Interviewer: The target is a type II toxin-antitoxin system YafQ family toxin from an unclassified Bifidobacterium: MYELSFSKEFLRDAKKLKKKHYDMGKLYEVFHVLERGDAETLRRKYRDHQLKGDLKAYRELHVEADWLLIYRVEENILLITLMRTGSHDQLLR

The starting nanobody, numbered sequentially along its chain, is: QVQLQESGGGLVQPGGSLRLSCAASGSDVDKYVVGWYRQPPGKQREWVATIWRQGFPSYADSVKGRFAISRDNAKNTVYLQMNDLKPEDTAVYYCNARRNGQTSWGQGTQVTVSS

Backbone model:
Amino acid sequence: MYELSFSKEFLRDAKKLKKKHYDMGKLYEVFHVLERGDAETLRRKYRDHQLKGDLKAYRELHVEADWLLIYRVEENILLITLMRTGSHDQLLR
Amino acid sequence: QVQLQESGGGLVQPGGSLRLSCAASGSDVDKYVVGWYRQPPGKQREWVATIWRQGFPSYADSVKGRFAISRDNAKNTVYLQMNDLKPEDTAVYYCNARRNGQTSWGQGTQVTVSS
Repeated sequence: MYELSFSKEFLRDAKKLKKKHYDMGKLYEVFHVLERGDAETLRRKYRDHQLKGDLKAYRELHVEADWLLIYRVEENILLITLMRTGSHDQLLR
Repeated sequence: QVQLQESGGGLVQPGGSLRLSCAASGSDVDKYVVGWYRQPPGKQREWVATIWRQGFPSYADSVKGRFAISRDNAKNTVYLQMNDLKPEDTAVYYCNARRNGQTSWGQGTQVTVSS
């Protein structure tokens, strides 16, 4: 069971998505899956994967097709930090 | 250390509504991730809803659209509004508060949905 931490950048991203009328309940559902550490659901439903290269400390999952959530896991203290969320265009700039 | 007391359970007809309360004492409830869980007769306890420290609500699929979790910091209380109740919602309902790897549980409140 993991504790979730919400970065300032993530909170700003989420506020923008809410103003754009995204279905925020879909994002909030992911929080419970992350807290449980349900790797099977993360892989199967959310296509969760480790990022490459300089970003290999981070993981990415898909809330929906073009709705990404980027996060970091610190296994030694059971902490997940939510870093960014949004579309590819918004996040990969 | 936070202490939790549930209230608001009772007997209700199918289609009816109840509001459960999870009153916190000993600490401010907004410092915690607070969840509602239920234990139906003869079954294991199952997750119902969570309110995260930032106020975001998460719901189990079985209650989505019918239940609403909320927090009132002035009353130091988390609520579960339960609408369109069904016999399968019959259970003892518990709240918990989680912080820094530690969890506190309430004693539970019985909800019975029956004609």

Designer: All structures and outcomes here come from computation, not from experiment.

Interviewer: Is predicted binding lower or higher after p.Gln54Glu in the binder?

Designer: Lower, so the starting design remains the incumbent. Gln54 in CDR2 rests against the target's Phe6, whereas the glutamate mutant has no reliable modelled pose. The side chains are similar in shape, which suggests that a negative charge is unwelcome beside that ring.

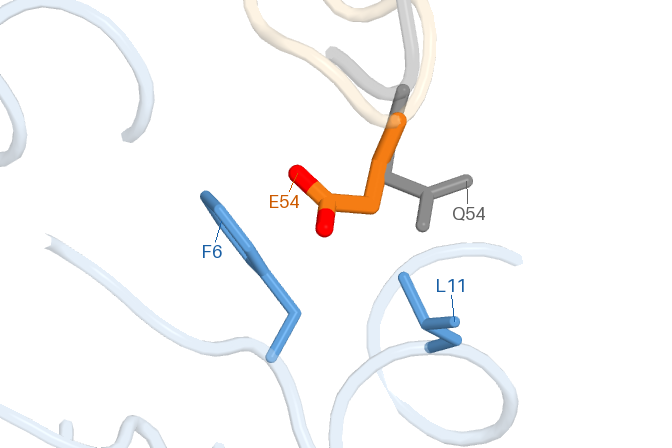
The p.Gln54Glu replacement near target Phe6 and Leu11, with the old side chain gray, the new one orange and target residues blue. These views use one predicted model apiece and draw its polar contacts as dashes; only those that persist from model to model count as bonds in the text.

Interviewer: Give me a call on p.Arg98Glu: keep, cut, or indifferent?

Designer: Cut; predicted binding worsens greatly. Arg98 in CDR3 forms a salt bridge with the target's Glu35, and the mutant cannot be placed with confidence. Reversing the charge probably turns attraction into repulsion.

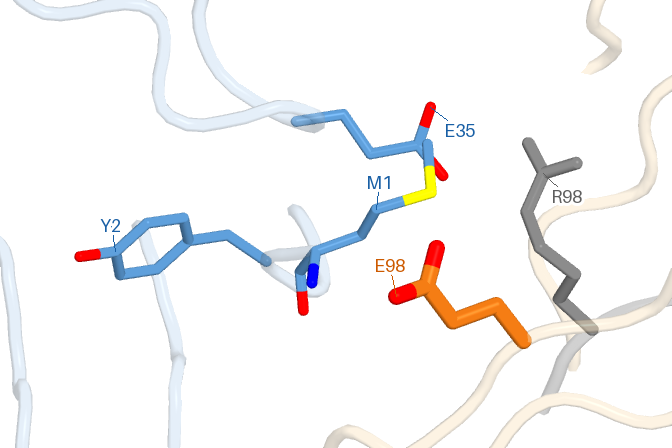
The p.Arg98Glu replacement with target Met1, Tyr2 and Glu35.

Interviewer: Does p.Phe56Leu give the target a stronger partner than the incumbent?

Designer: No, a far weaker one is predicted. Phe56 in CDR2 nestles among the target's Phe6, Leu11, Tyr28 and Phe31, a hydrophobic patch built from strand and helix residues. With leucine the pose is uncertain, so hydrophobicity without a broad, flat ring seems insufficient.

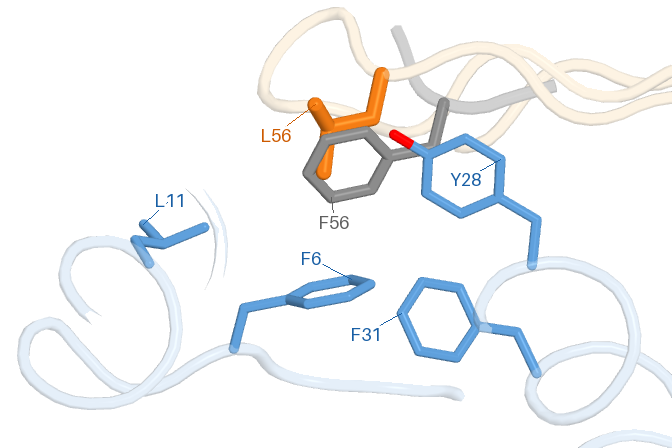
The p.Phe56Leu replacement with target Phe6, Leu11, Tyr28 and Phe31.

Interviewer: Gain, loss or no change from p.Asp30Ser?

Designer: A predicted gain, making this the new incumbent. Neither residue at this CDR1 position touches the target consistently. Elsewhere, binder Trp52 gains contact with target Phe6, while binder Arg53 loses its salt bridge to target Glu3. The effect may be indirect; the contacts don't clearly explain it.

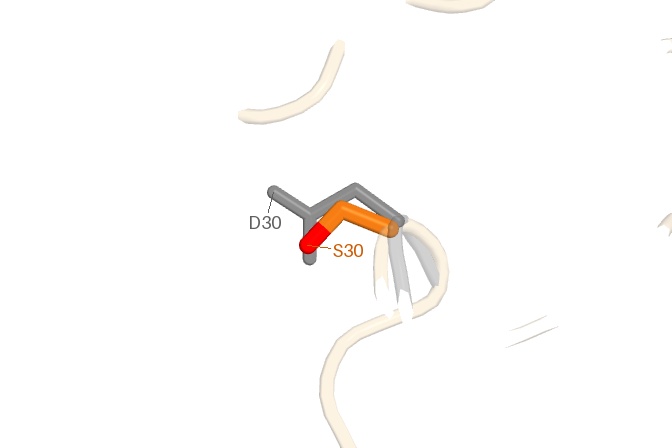
The p.Asp30Ser replacement, with no target residue near enough to draw.

Interviewer: Is binding expected to be lower or higher after p.Ser58Ala?

Designer: Much higher, so Ala58 joins Ser30 in the incumbent. Ser58 in CDR2 hydrogen-bonds to the backbone of target Tyr28; alanine packs against that residue instead. Binder Trp52 also gains contact with target His32 and a hydrogen bond to target Glu35. A hydroxyl is costly to strip of water, and removing it may let the loop settle better against the helix.

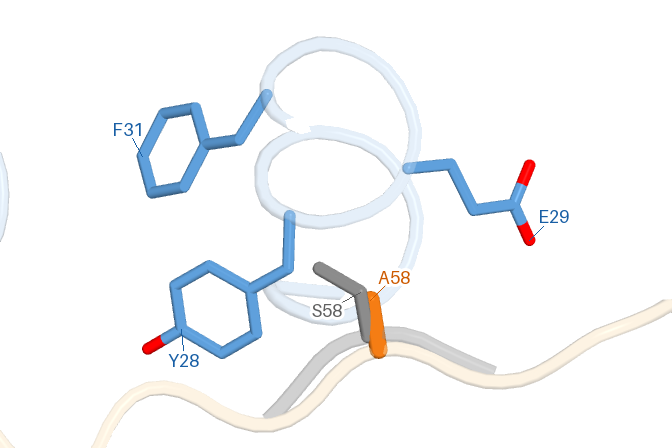
The p.Ser58Ala replacement with target Tyr28, Glu29 and Phe31.

Interviewer: Your call on p.Phe56Asp: keep, cut, or indifferent?

Designer: Cut; modelled binding worsens sharply, and no dependable pose emerges. Aspartate would put a short, charged group where the ring meets the target's hydrophobic patch, probably giving up both packing and hydration.

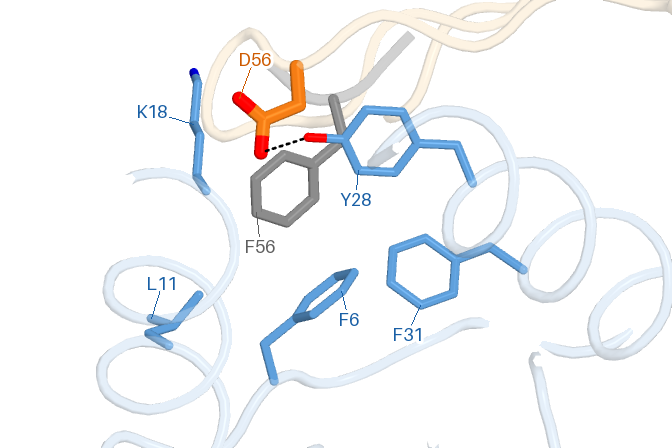
The p.Phe56Asp replacement with target Phe6, Leu11, Lys18, Tyr28 and Phe31.

Interviewer: Could you tell me whether p.Arg98Tyr makes a stronger partner than the incumbent?

Designer: It makes a much weaker one by prediction, with an unresolved pose. Tyrosine is large and can hydrogen-bond, but it lacks the positive charge that pairs with target Glu35, which is the likely problem.

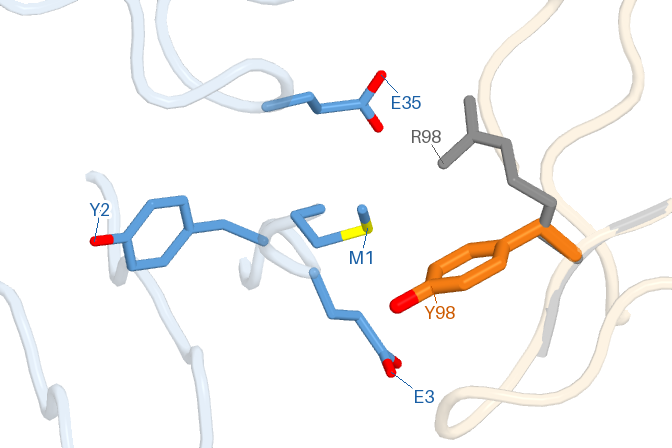
The p.Arg98Tyr mutant laid onto the incumbent's pose, with target Met1, Tyr2, Glu3 and Glu35.

Interviewer: Gain, loss or no change from p.Arg98Leu?

Designer: A large predicted loss, so Arg98 stays. Leucine only grazes the target's Met1 and Glu35, and the salt bridge disappears. The backbone of binder Gly101 gains a hydrogen bond to target Glu3, apparently too little to compensate.

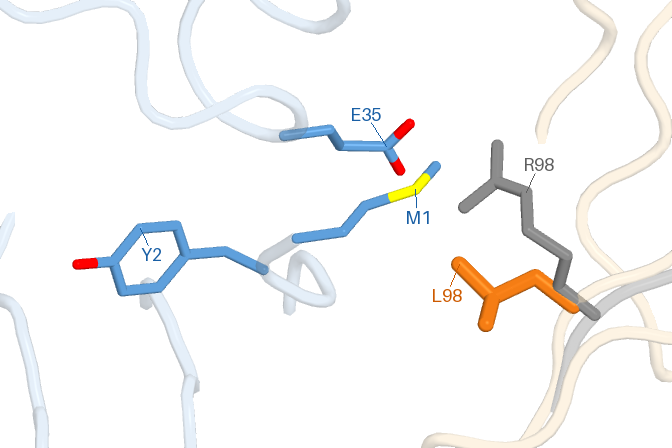
The p.Arg98Leu replacement with target Met1, Tyr2 and Glu35.

Interviewer: Is computed binding lower or higher after p.Trp52Leu?

Designer: Far lower. In the incumbent, Trp52 of CDR2 lies across the target's Leu4, Phe6, Phe31, His32 and Glu35, and hydrogen-bonds to that glutamate. The mutant has no trustworthy pose. Leucine probably covers too little of this surface, and its side chain cannot donate a hydrogen bond.

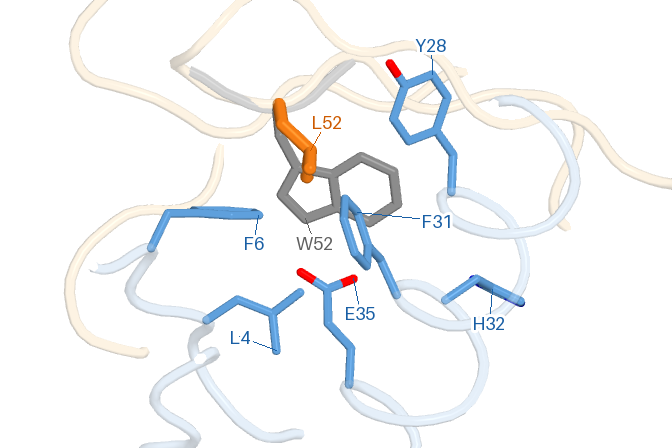
The p.Trp52Leu mutant laid onto the incumbent's pose, with target Leu4, Phe6, Phe31, His32 and Glu35.

Interviewer: Keep, cut, or indifferent on p.Trp52Ile?

Designer: Cut; expected binding falls steeply, and the placement is again uncertain. Isoleucine branches closer to the backbone than leucine, but likewise lacks tryptophan's wide face and its donor for target Glu35. That shared shortfall may explain both results.

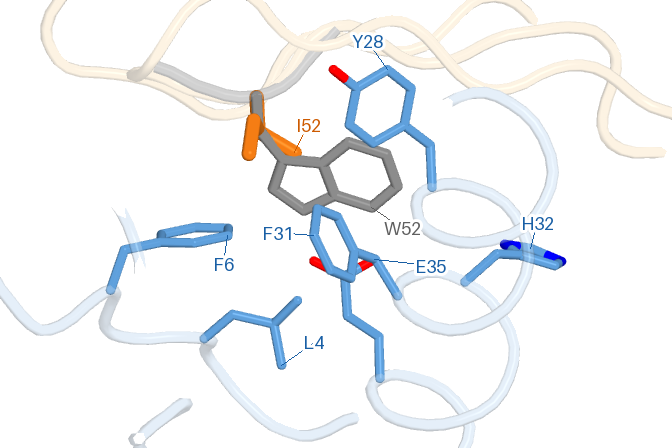
The p.Trp52Ile mutant laid onto the incumbent's pose, with target Leu4, Phe6, Phe31, His32 and Glu35.

Interviewer: Does the target get a stronger partner from p.Gln54Leu?

Designer: No, a far weaker one in the prediction. Leucine keeps glutamine's contact with target Phe6 and also reaches target Leu11, so the contacts don't explain the drop. Together with the glutamate result, it hints that this position prefers something polar but uncharged.

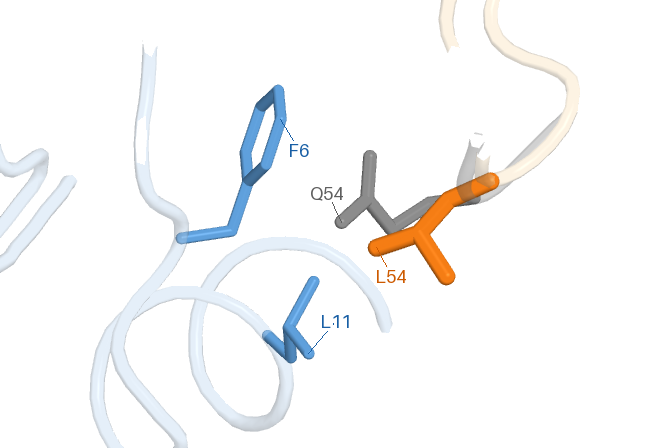
The p.Gln54Leu replacement with target Phe6 and Leu11.

Interviewer: Gain, loss or no change from p.Phe56Arg?

Designer: A heavy predicted loss, with no convincing pose. Arginine can stack on aromatic rings, but its long, flexible, charged side chain probably fits poorly where phenylalanine sits between the target's Leu11 and the surrounding aromatics.

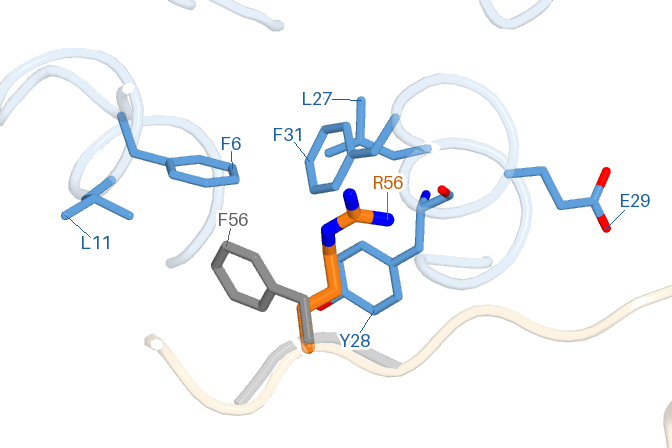
The p.Phe56Arg mutant laid onto the incumbent's pose, with target residues including Phe6, Leu11, Tyr28 and Phe31.

Interviewer: Is modelled binding lower or higher after p.Phe56His?

Designer: Much lower, and the binder's placement is doubtful. Histidine retains a flat ring, but a smaller and more polar one. The patch around target Phe6 and Phe31 seems to need more than aromatic character alone.

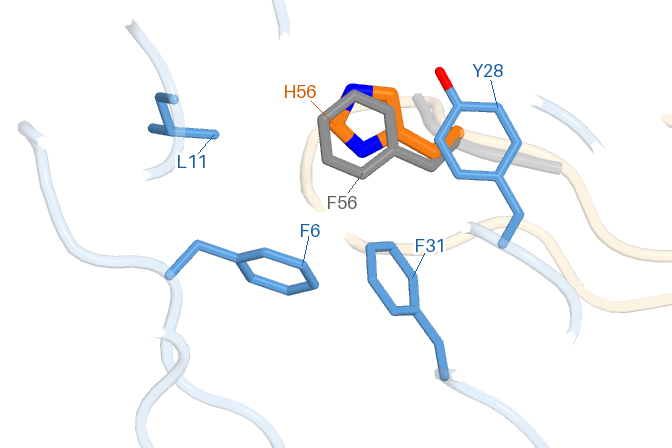
The p.Phe56His mutant laid onto the incumbent's pose, with target Phe6, Leu11, Tyr28 and Phe31.

Interviewer: Give me a call on p.Lys31Thr: keep, cut, or indifferent?

Designer: Indifferent; predicted binding is about flat, and the incumbent keeps Lys31. Neither side chain at this CDR1 position makes lasting contact with the target, so the positive charge appears to contribute little.

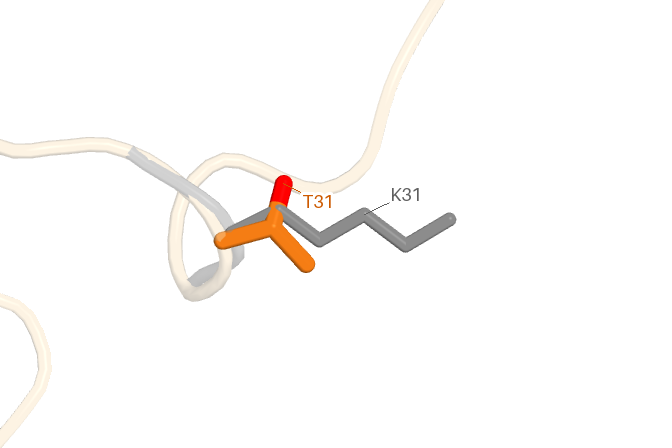
The p.Lys31Thr replacement, with no target residue near enough to draw.

Interviewer: Would p.Phe56Ala give the target a stronger partner than the incumbent?

Designer: No, a much weaker one is expected, without a reliable pose. A methyl group cannot span the distance from target Phe6 to Tyr28 as the ring does, and presumably leaves the patch largely uncovered.

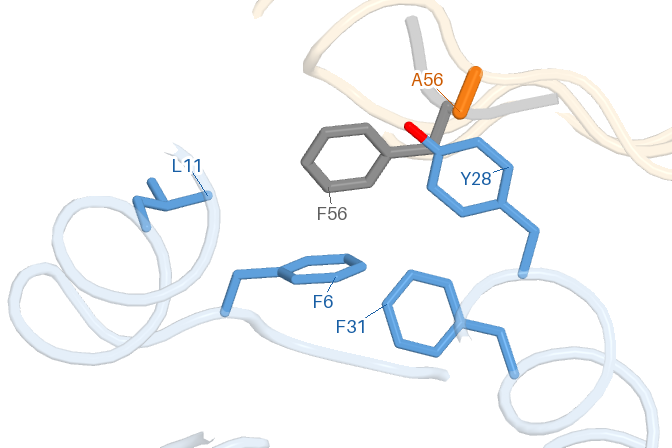
The p.Phe56Ala replacement with target Phe6, Leu11, Tyr28 and Phe31.

Interviewer: Gain, loss or no change from p.Asp28Ile?

Designer: Essentially no predicted change, so binder Asp28 stays. This CDR1 position has no persistent target contact before or after, which may be why exchanging a charge for a hydrophobic group matters so little.

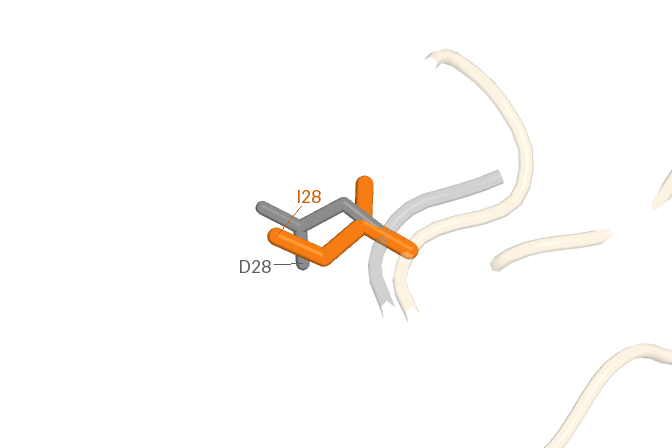
The p.Asp28Ile replacement, with no target residue near enough to draw.

Interviewer: Is predicted binding lower or higher after p.Phe56Trp?

Designer: Lower, though less drastically than with the earlier replacements here. Tryptophan still meets the target's Phe6, Leu11, Tyr28 and Phe31, and adds a hydrogen bond to Tyr28. However, binder Trp52 loses contact with target Leu4 and Phe6. The bigger ring may suit the patch while displacing its neighbor.

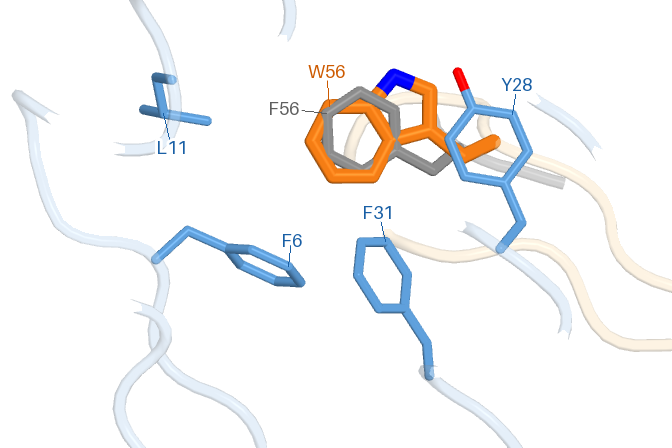
The p.Phe56Trp replacement with target Phe6, Leu11, Tyr28 and Phe31.

Interviewer: Keep, cut, or indifferent on p.Phe56Ser?

Designer: Cut; computed binding worsens greatly, and the pose is unsettled. Serine is small and polar, so it probably offers little in place of the ring's packing against the target's hydrophobic side chains.

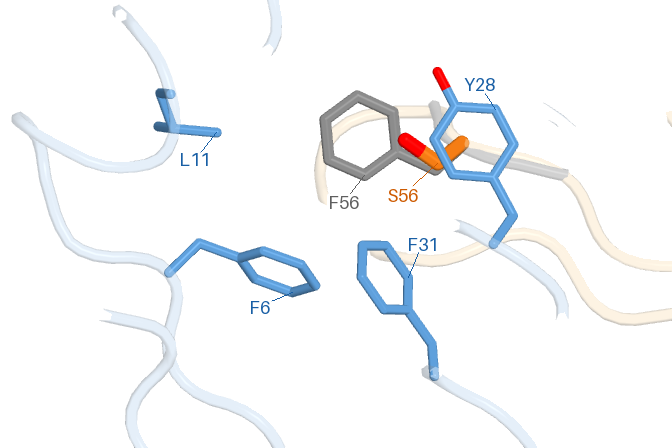
The p.Phe56Ser mutant laid onto the incumbent's pose, with target Phe6, Leu11, Tyr28 and Phe31.

Interviewer: Which design comes out best overall?

Designer: The one carrying p.Asp30Ser + p.Ser58Ala, which has a confidently modelled interface and is predicted to bind far better than the start: QVQLQESGGGLVQPGGSLRLSCAASGSDVSKYVVGWYRQPPGKQREWVATIWRQGFPAYADSVKGRFAISRDNAKNTVYLQMNDLKPEDTAVYYCNARRNGQTSWGQGTQVTVSS

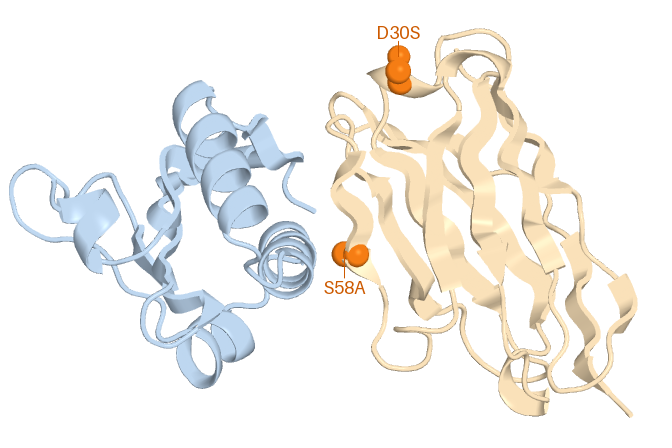
The whole final complex, with the target pale blue, the binder pale orange and the side chains from p.Asp30Ser + p.Ser58Ala as orange spheres.

Interviewer: What does this target want from a binder?

Designer: The predictions favor an aromatic core in CDR2. Binder Phe56 covers the target's Phe6, Leu11, Tyr28 and Phe31, and every alternative tried fares worse. Beside it, binder Trp52 supplies a broad surface and a hydrogen bond to target Glu35, which also pairs with the positive Arg98 of CDR3.

Around that core, they favor small, nonpolar alanine at binder position 58, neutral, polar glutamine at 54, and serine over aspartate at 30, for unclear reasons. The binder's Trp47, Pro57, Lys64 and Asn100 meet the target's His32, Tyr28, Glu29 and Glu3 respectively, but their preferences are untested.

The predictions argue against shrinking, enlarging or charging the binder's side chain at 56, using leucine or isoleucine at 52, putting glutamate or leucine at 54, and giving up the positive charge at 98. They also favor judging the whole interface, since a replacement can add a contact of its own and still leave the design worse.